Mutations in a minibinder against an ABM domain-containing protein

The target is an ABM domain-containing protein, with the modelled sequence: MKNVIVAQISVKKEFNTEFLDFAEIMVTKSNNEDGCITYRLNKDVYNDNEYLFYEEYINKEAIDFHNTSSHFIDFINKISPMLLKEPIINIY

The starting minibinder is: MSEEVKERAKEKVRELVKDVLGDDVQVILLDVEEVSEDIVSFDFLARRKGEDGIYYYRTVVVLVPKNQ

Co-folded model of the target and the binder:
Amino acid sequence: MKNVIVAQISVKKEFNTEFLDFAEIMVTKSNNEDGCITYRLNKDVYNDNEYLFYEEYINKEAIDFHNTSSHFIDFINKISPMLLKEPIINIY
Amino acid sequence: MSEEVKERAKEKVRELVKDVLGDDVQVILLDVEEVSEDIVSFDFLARRKGEDGIYYYRTVVVLVPKNQ
Repeated sequence: MKNVIVAQISVKKEFNTEFLDFAEIMVTKSNNEDGCITYRLNKDVYNDNEYLFYEEYINKEAIDFHNTSSHFIDFINKISPMLLKEPIINIY
Repeated sequence: MSEEVKERAKEKVRELVKDVLGDDVQVILLDVEEVSEDIVSFDFLARRKGEDGIYYYRTVVVLVPKNQ
């Protein structure tokens, strides 16, 4: 069963610190979801403004819950002006 | 897929990322695709927790012979 999401995010350098502050909240709240197995922010080793969220969920319903949660919607709205380009999302 | 082929692929990833991520790296299989009768492609996430508490990563694609 595929329940892994990898989201790659490119942040405008002037927003790096602010992005990380919001991302910390997002990581904490996402890991508290009953259906979330793991939710981790990773930083590209070469580019300090390139990030990857690695996410595992117990099933598709858990993914749907995450995508409609208030913390997800709040995060997306807050970081949208900070991004260099659209996030790259892969589901595995 | 045989466990031996997957373990060979993981060892290749560790070698490829050693200089930038170090020896104690977690290698997570994301995807596997048979690209020919003889060759398998693996997509991996390699990551390590740094001393600053931040996880550092590279994504790595590795091609491995199916029967070796």

All structures and binding changes described here are computed predictions, and none is confirmed by measurement.

1. R47N replaces an arginine on binder strand 2 that lies close to the like-charged target R40. Relative to the starting design, which is the first incumbent, the mutation does essentially nothing to predicted binding. N47 hydrogen-bonds to target N42, and binder Q26 gains a hydrogen bond to target R40. Relieving the repulsion and adding these bonds is apparently not enough, perhaps because polar groups already bond well with water. The mutation is not kept.

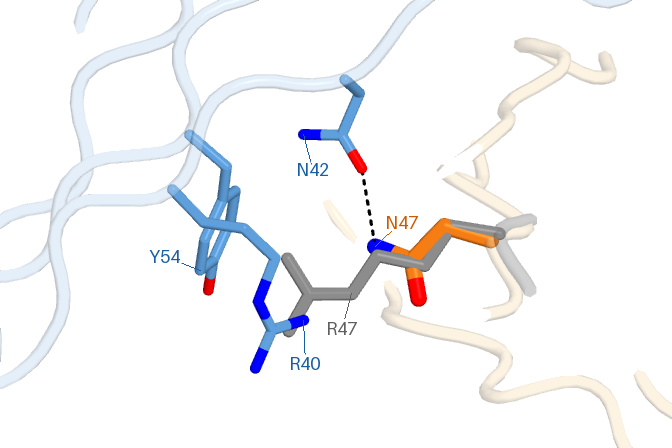
R47N with target R40, N42 and Y54, showing the old side chain in gray, the new one in orange and target residues in blue. Here and below, any dashes link polar atoms that lie close in one sampled model; the text follows the consensus of the predictions, so the two can differ.

2. F44I changes a strand 2 residue that has no persistent contact with the target. The mutation is predicted to weaken the interaction greatly. The mutant cannot be placed reliably on the target, so its contacts are unknown. One possibility is that the phenylalanine supports the binder's own fold, filling space that the smaller isoleucine cannot.

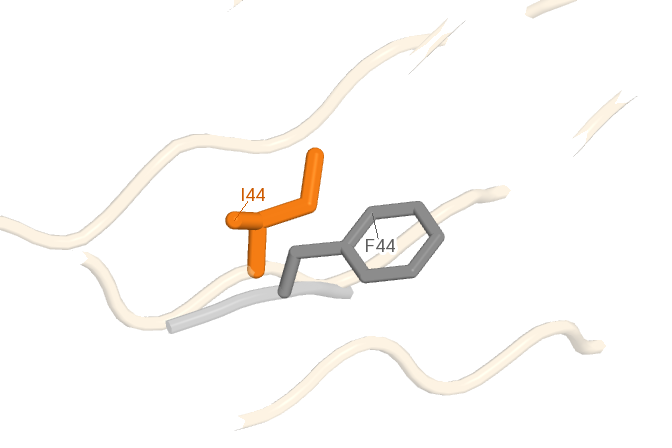
F44I overlaid on the earlier design's pose, with no target residue near enough to draw.

3. E51D shortens an acidic side chain in a binder loop that does not engage the target. For this mutant, predicted binding is steady. D51 also finds no lasting partner, and keeping the charge probably leaves the loop much as it was. The starting design remains the incumbent.

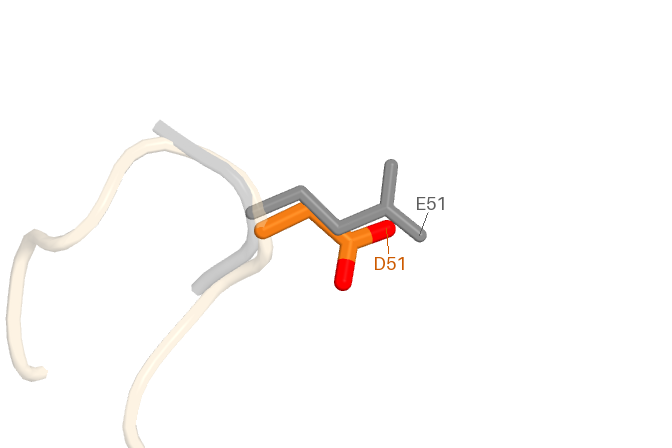
E51D, with no target residue within drawing range.

4. R47N+T59R again removes the arginine beside target R40, and also replaces a strand 3 threonine that only grazes target L52. Relative to the incumbent, the pair strengthens the modelled association, and both mutations are carried forward. R59 hydrogen-bonds to target Q8 and Y92, while N47 just brushes target R40 and N42. Binder Q26 gains a hydrogen bond to target R40, and binder I54 loses its packing against target K43. Since R47N alone is neutral, the gain likely comes from the long arginine reaching polar groups that threonine cannot, although it may need N47 alongside it.

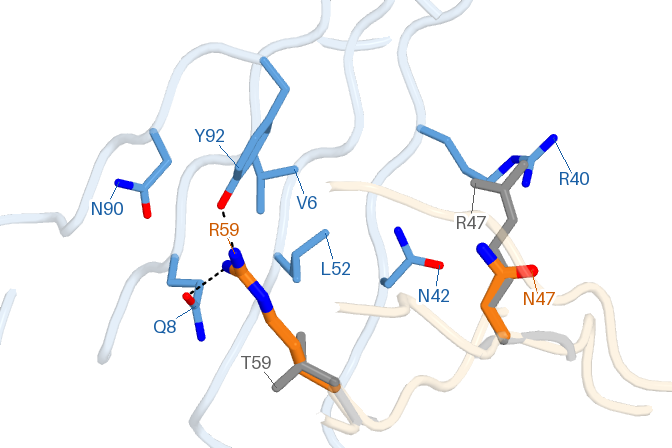
R47N+T59R with target V6, Q8, R40, N42, L52, N90 and Y92.

5. D31I+L45W+R59M alters all three binder strands. D31 rests against target Y92, L45 lies against target L52 and Y54, and R59 hydrogen-bonds to target Q8 and Y92. With the incumbent as the baseline, the combination sharply lowers predicted affinity. No dependable bound arrangement emerges. Tryptophan may be too bulky for the leucine's place, and methionine cannot reproduce the arginine's hydrogen bonds, but the loss cannot be assigned to any one of the three mutations.

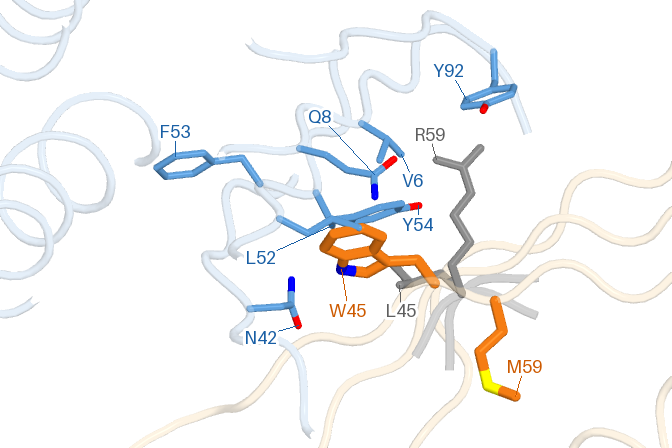
L45W and R59M overlaid on the earlier design's pose, with target V6, Q8, N42, L52, F53, Y54 and Y92.

6. L30F+L45M+Y56E replaces three packing residues: L30 on strand 1 touches target V6 and Y92, L45 touches target L52 and Y54, and Y56 on strand 3 touches target K43. What this mutant does to computed binding is reduce it severely. Its position on the target is again uncertain. Reshaping two hydrophobic contacts while trading an aromatic ring for a charge may spoil the fit, though the individual effects are not separable.

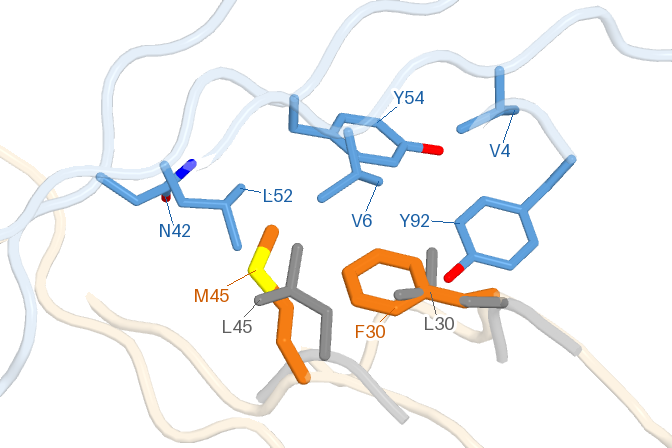
L30F and L45M with target V4, V6, N42, L52, Y54 and Y92.

7. N67K places a positive charge in the binder's C-terminal loop, where the asparagine has no regular target partner. The mutation leaves the predicted interaction about the same and is not kept. K67 forms no lasting contact either, so its charge is probably too remote to matter.

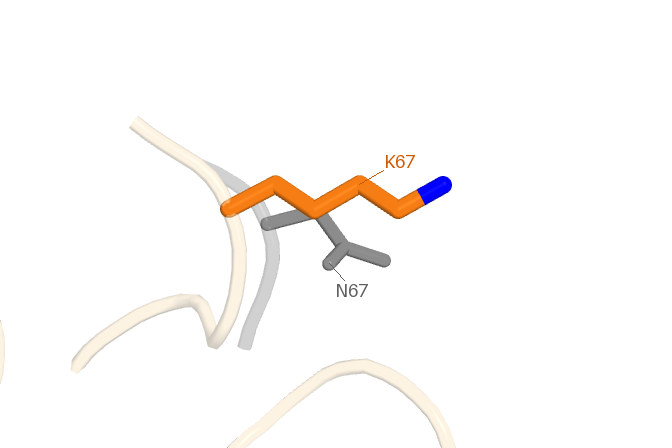
N67K, with no target residue close enough to show.

8. Q26D+I28M+R58I changes two residues on strand 1 and one on strand 3. Q26 hydrogen-bonds to target R40, I28 sits against target Y54, and R58 forms a salt bridge with target D44 while lying across target V45 and Y46. For this mutant, predicted binding is higher, and it becomes the incumbent. D26 forms a salt bridge with target R40, M28 keeps the contact with target Y54, and I58 retains the packing of R58 without its salt bridge. Elsewhere, binder L30 reaches target Y54, and binder N47 and Y57 hydrogen-bond to target R40 and D44, respectively. Binder V20 loses contact with target Y46, as does binder Y57 with target Y51. An acid facing arginine and a branched hydrocarbon facing valine and tyrosine are both plausible benefits, but no mutation here is tested alone.

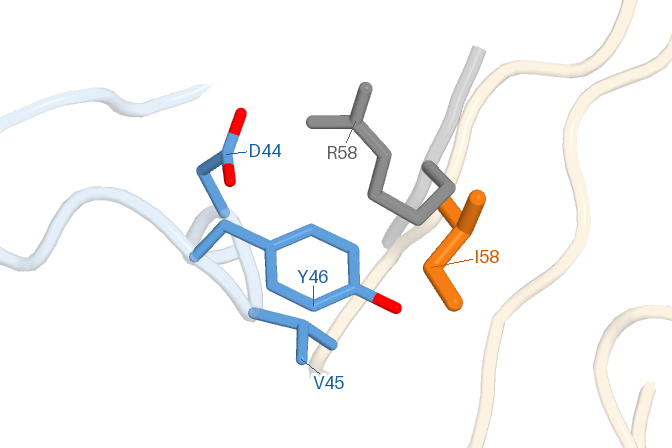
R58I with target D44, V45 and Y46.

9. K18R exchanges one basic residue for another on binder helix 1, at a position with no sustained target contact. Predicted affinity stays at the incumbent's baseline. R18 does not engage the target either, which fits the lack of effect, and the lysine is retained.

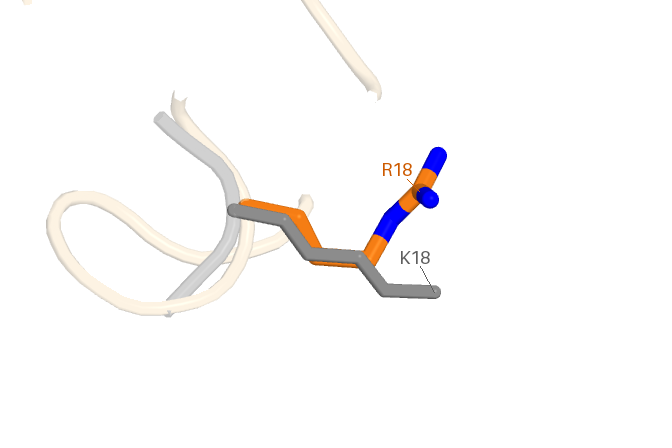
K18R, with no target residue near enough to draw.

10. V27L enlarges a strand 1 residue that makes no consistent contact with the target. Its effect on computed binding, relative to the incumbent, is to improve it, and the mutation is carried forward. L27 still has no target partner, but binder Y56 now also packs against target V45. The benefit appears indirect: leucine may adjust the binder's internal packing and so change how the strands are presented.

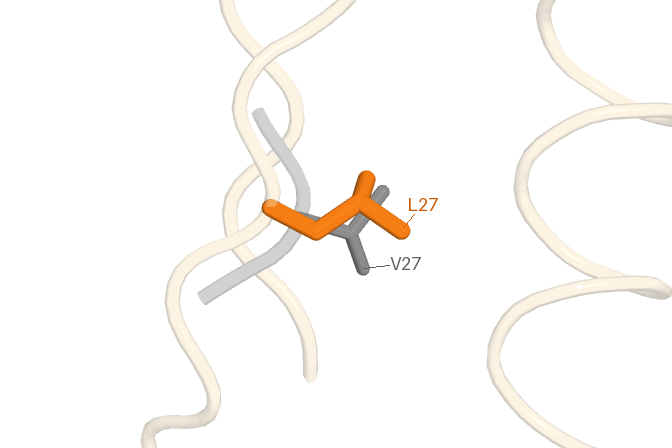
V27L, with no target residue within drawing range.

11. I39V trims a strand 2 residue that has no stable target contact. The mutation leaves the modelled interaction essentially alone and is not kept. V39 likewise stays out of the interface, and the binder seems to tolerate the missing methyl group.

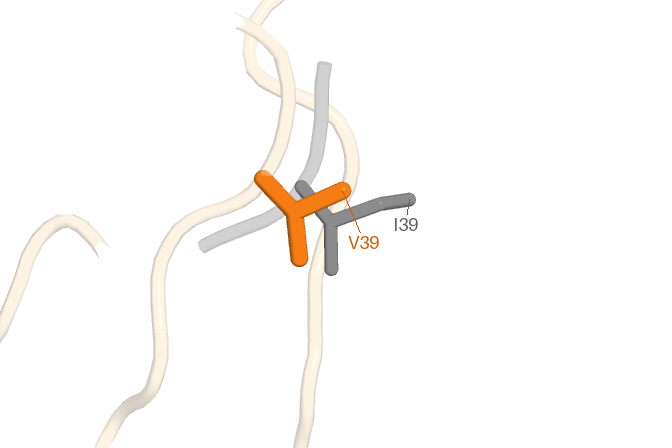
I39V, with no target residue close enough to show.

12. L30I moves the branch point of the strand 1 side chain that contacts target V6, Y54 and Y92. For L30I, predicted binding is higher, and the mutant becomes the incumbent. I30 touches the same residues, while binder M28 gains packing against target R40 and the backbone of binder L29 hydrogen-bonds to target Y54. Beta-branched residues favor strand conformations, so isoleucine may settle this segment against the target while preserving its hydrophobic contact.

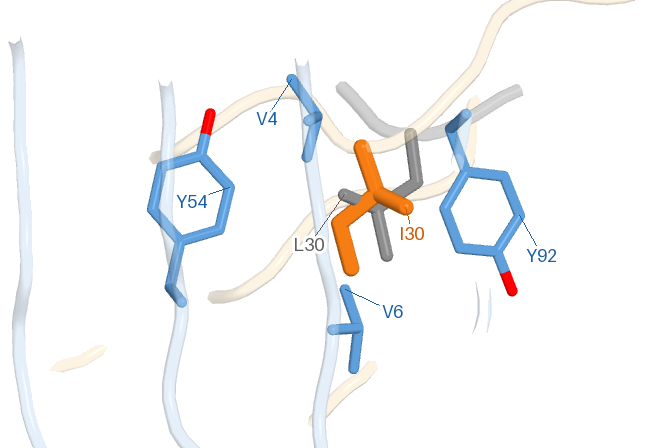
L30I with target V4, V6, Y54 and Y92.

13. Y56A removes the strand 3 ring that lies against target K43 and V45. Relative to the incumbent, it greatly weakens the predicted association. A56 scarcely reaches either residue, and its neighbors suffer too: binder I54 loses a contact it had regained with target K43, binder Y57 loses its hydrogen bond to target D44, and binder I58 parts from target Y46. The tyrosine probably both supplies packing surface and holds the surrounding strand in place.

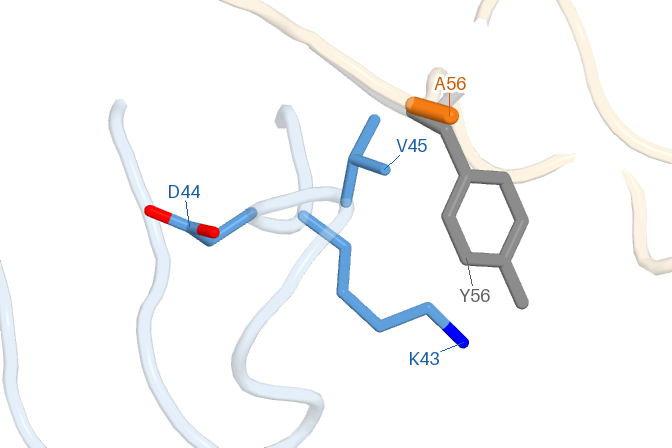
Y56A with target K43, D44 and V45.

14. I58F puts an aromatic ring where isoleucine contacts the target loop residues V45 and Y46. With the incumbent as the baseline, it lowers predicted affinity. F58 keeps only the contact with target Y46, and the backbone hydrogen bond between binder Y57 and target V45 disappears. The larger, flat side chain may fit poorly here and pry open the end of the backbone pairing.

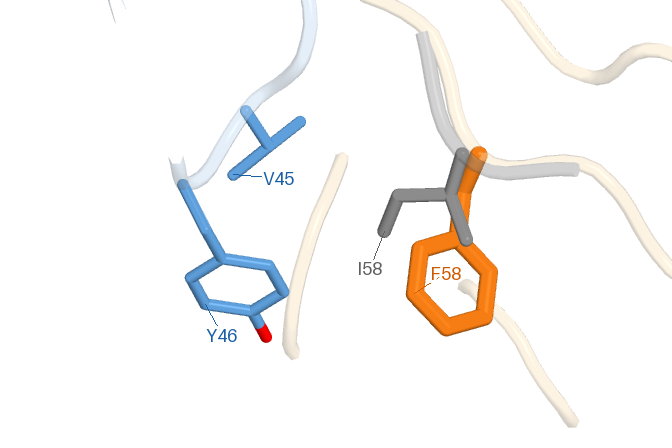
I58F with target V45 and Y46.

15. Y57R replaces a strand 3 tyrosine that packs against target N42, K43, D44 and L52, hydrogen-bonds to target D44, and pairs its backbone with those of target K43 and V45. What the mutation does to predicted binding is reduce it drastically. The model gives no trustworthy placement of the mutant. A flexible, charged side chain is presumably a poor substitute for a ring with so many neighbors.

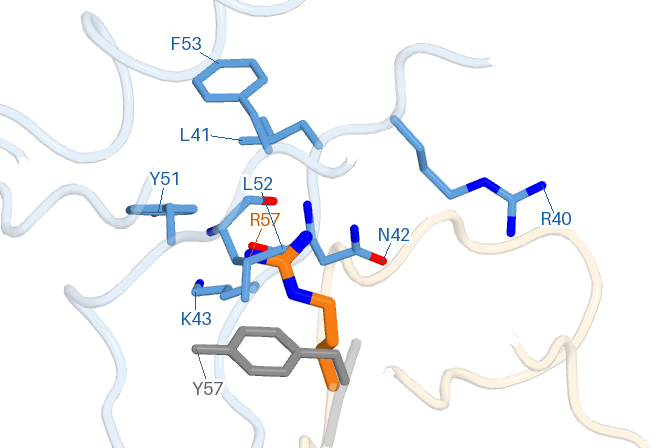
Y57R overlaid on the earlier design's pose, with target R40, L41, N42, K43, Y51, L52 and F53.

16. M28N substitutes a small polar residue for the strand 1 methionine that touches target R40 and Y54. The computed interaction is left about the same, and methionine is retained. N28 packs only against target Y54, while binder Y55 gains a hydrogen bond to target R40. That bond may offset the lost packing, and the position does not seem to require a hydrophobic side chain.

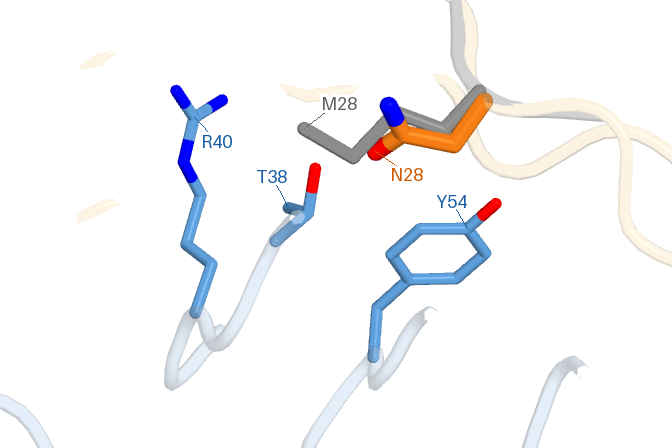
M28N with target T38, R40 and Y54.

17. L29Q changes the strand 1 residue whose backbone hydrogen-bonds to target Y54. For this mutant, predicted binding is steady, and the incumbent stands. Q29 makes the same bond, and the swap probably matters little because the contact runs through the main chain.

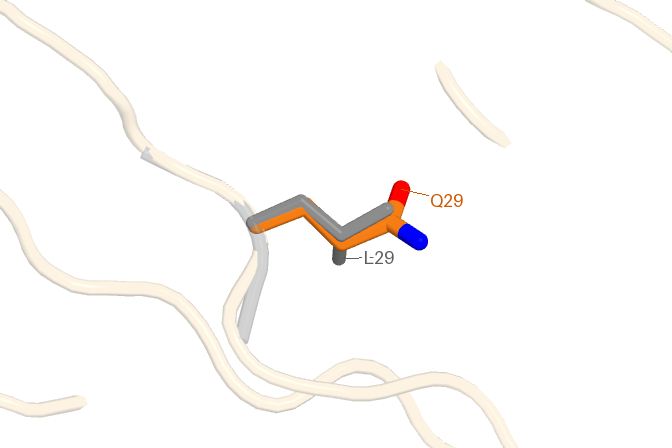
L29Q, with no target residue near enough to draw.

18. Y57H puts a smaller, more polar ring in place of the tyrosine that contacts target N42 through V45 and target L52. Relative to the incumbent, it greatly weakens the modelled association. H57 keeps the same packing partners and backbone pairing, but hydrogen-bonds to the backbone of target K43 instead of to target D44. Binder V20 and Y56 both lose contact with target V45. Together with Y57R, this suggests that the site depends on tyrosine's size and hydrogen-bonding reach, and that backbone pairing alone is insufficient.

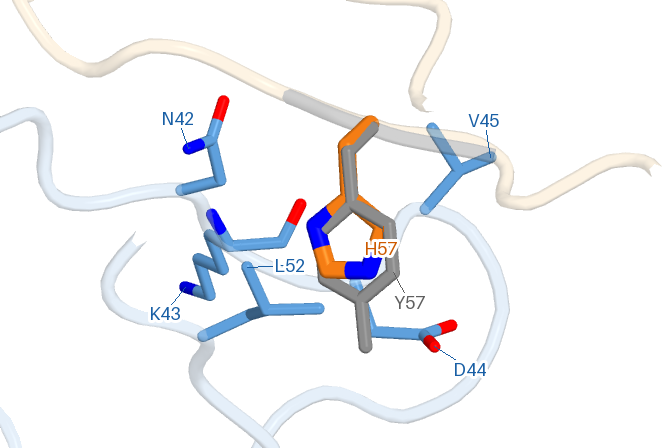
Y57H with target N42, K43, D44, V45 and L52.

The best design overall is mutant 12, which carries Q26D+V27L+I28M+L30I+R47N+R58I+T59R and is predicted to bind far better than the starting design. Its interface is modelled with confidence, and its sequence is: MSEEVKERAKEKVRELVKDVLGDDVDLMLIDVEEVSEDIVSFDFLANRKGEDGIYYYIRVVVLVPKNQ

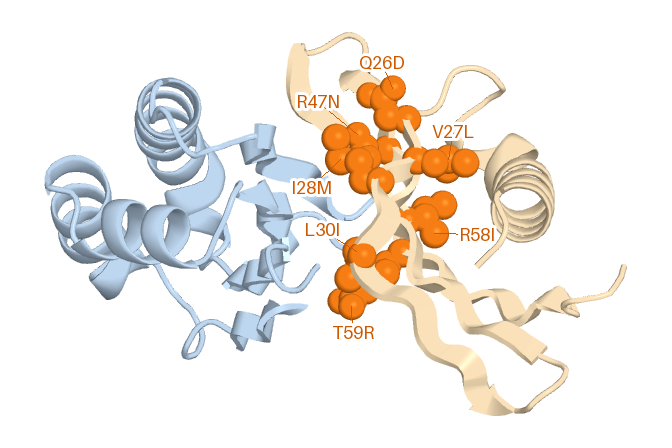
The whole final complex, with the target in pale blue, the binder in pale orange and the side chains that differ from the start as orange spheres.

The predictions favor a binder whose strand 3 pairs, through the backbones of Y55 and Y57, with target K43 and V45. Tyrosine is preferred at binder positions 56 and 57, and isoleucine suits position 58 better than phenylalanine, with no salt bridge needed there. Arginine is favored at position 59, where it retains a hydrogen bond to target Y92 in the final model.

Beside this strand, the predictions favor aliphatic side chains on the target's hydrophobic sheet face: binder I30 against target V6, Y54 and Y92, and binder L45 against target L52 and Y54. Target R40 is met by an acid at binder position 26 and a neutral amide at 47, although neither is shown to help alone. Leucine at binder position 27 appears to help indirectly, while positions 28 and 29 tolerate polar residues.

The changes to avoid, by these predictions, are stripping the ring from binder Y56, replacing Y57 with arginine or histidine, putting a bulky ring at 58, and shrinking F44, even though it has no lasting target contact. Both combinations that replace binder L45 are also strongly disfavored, though their other mutations may be responsible.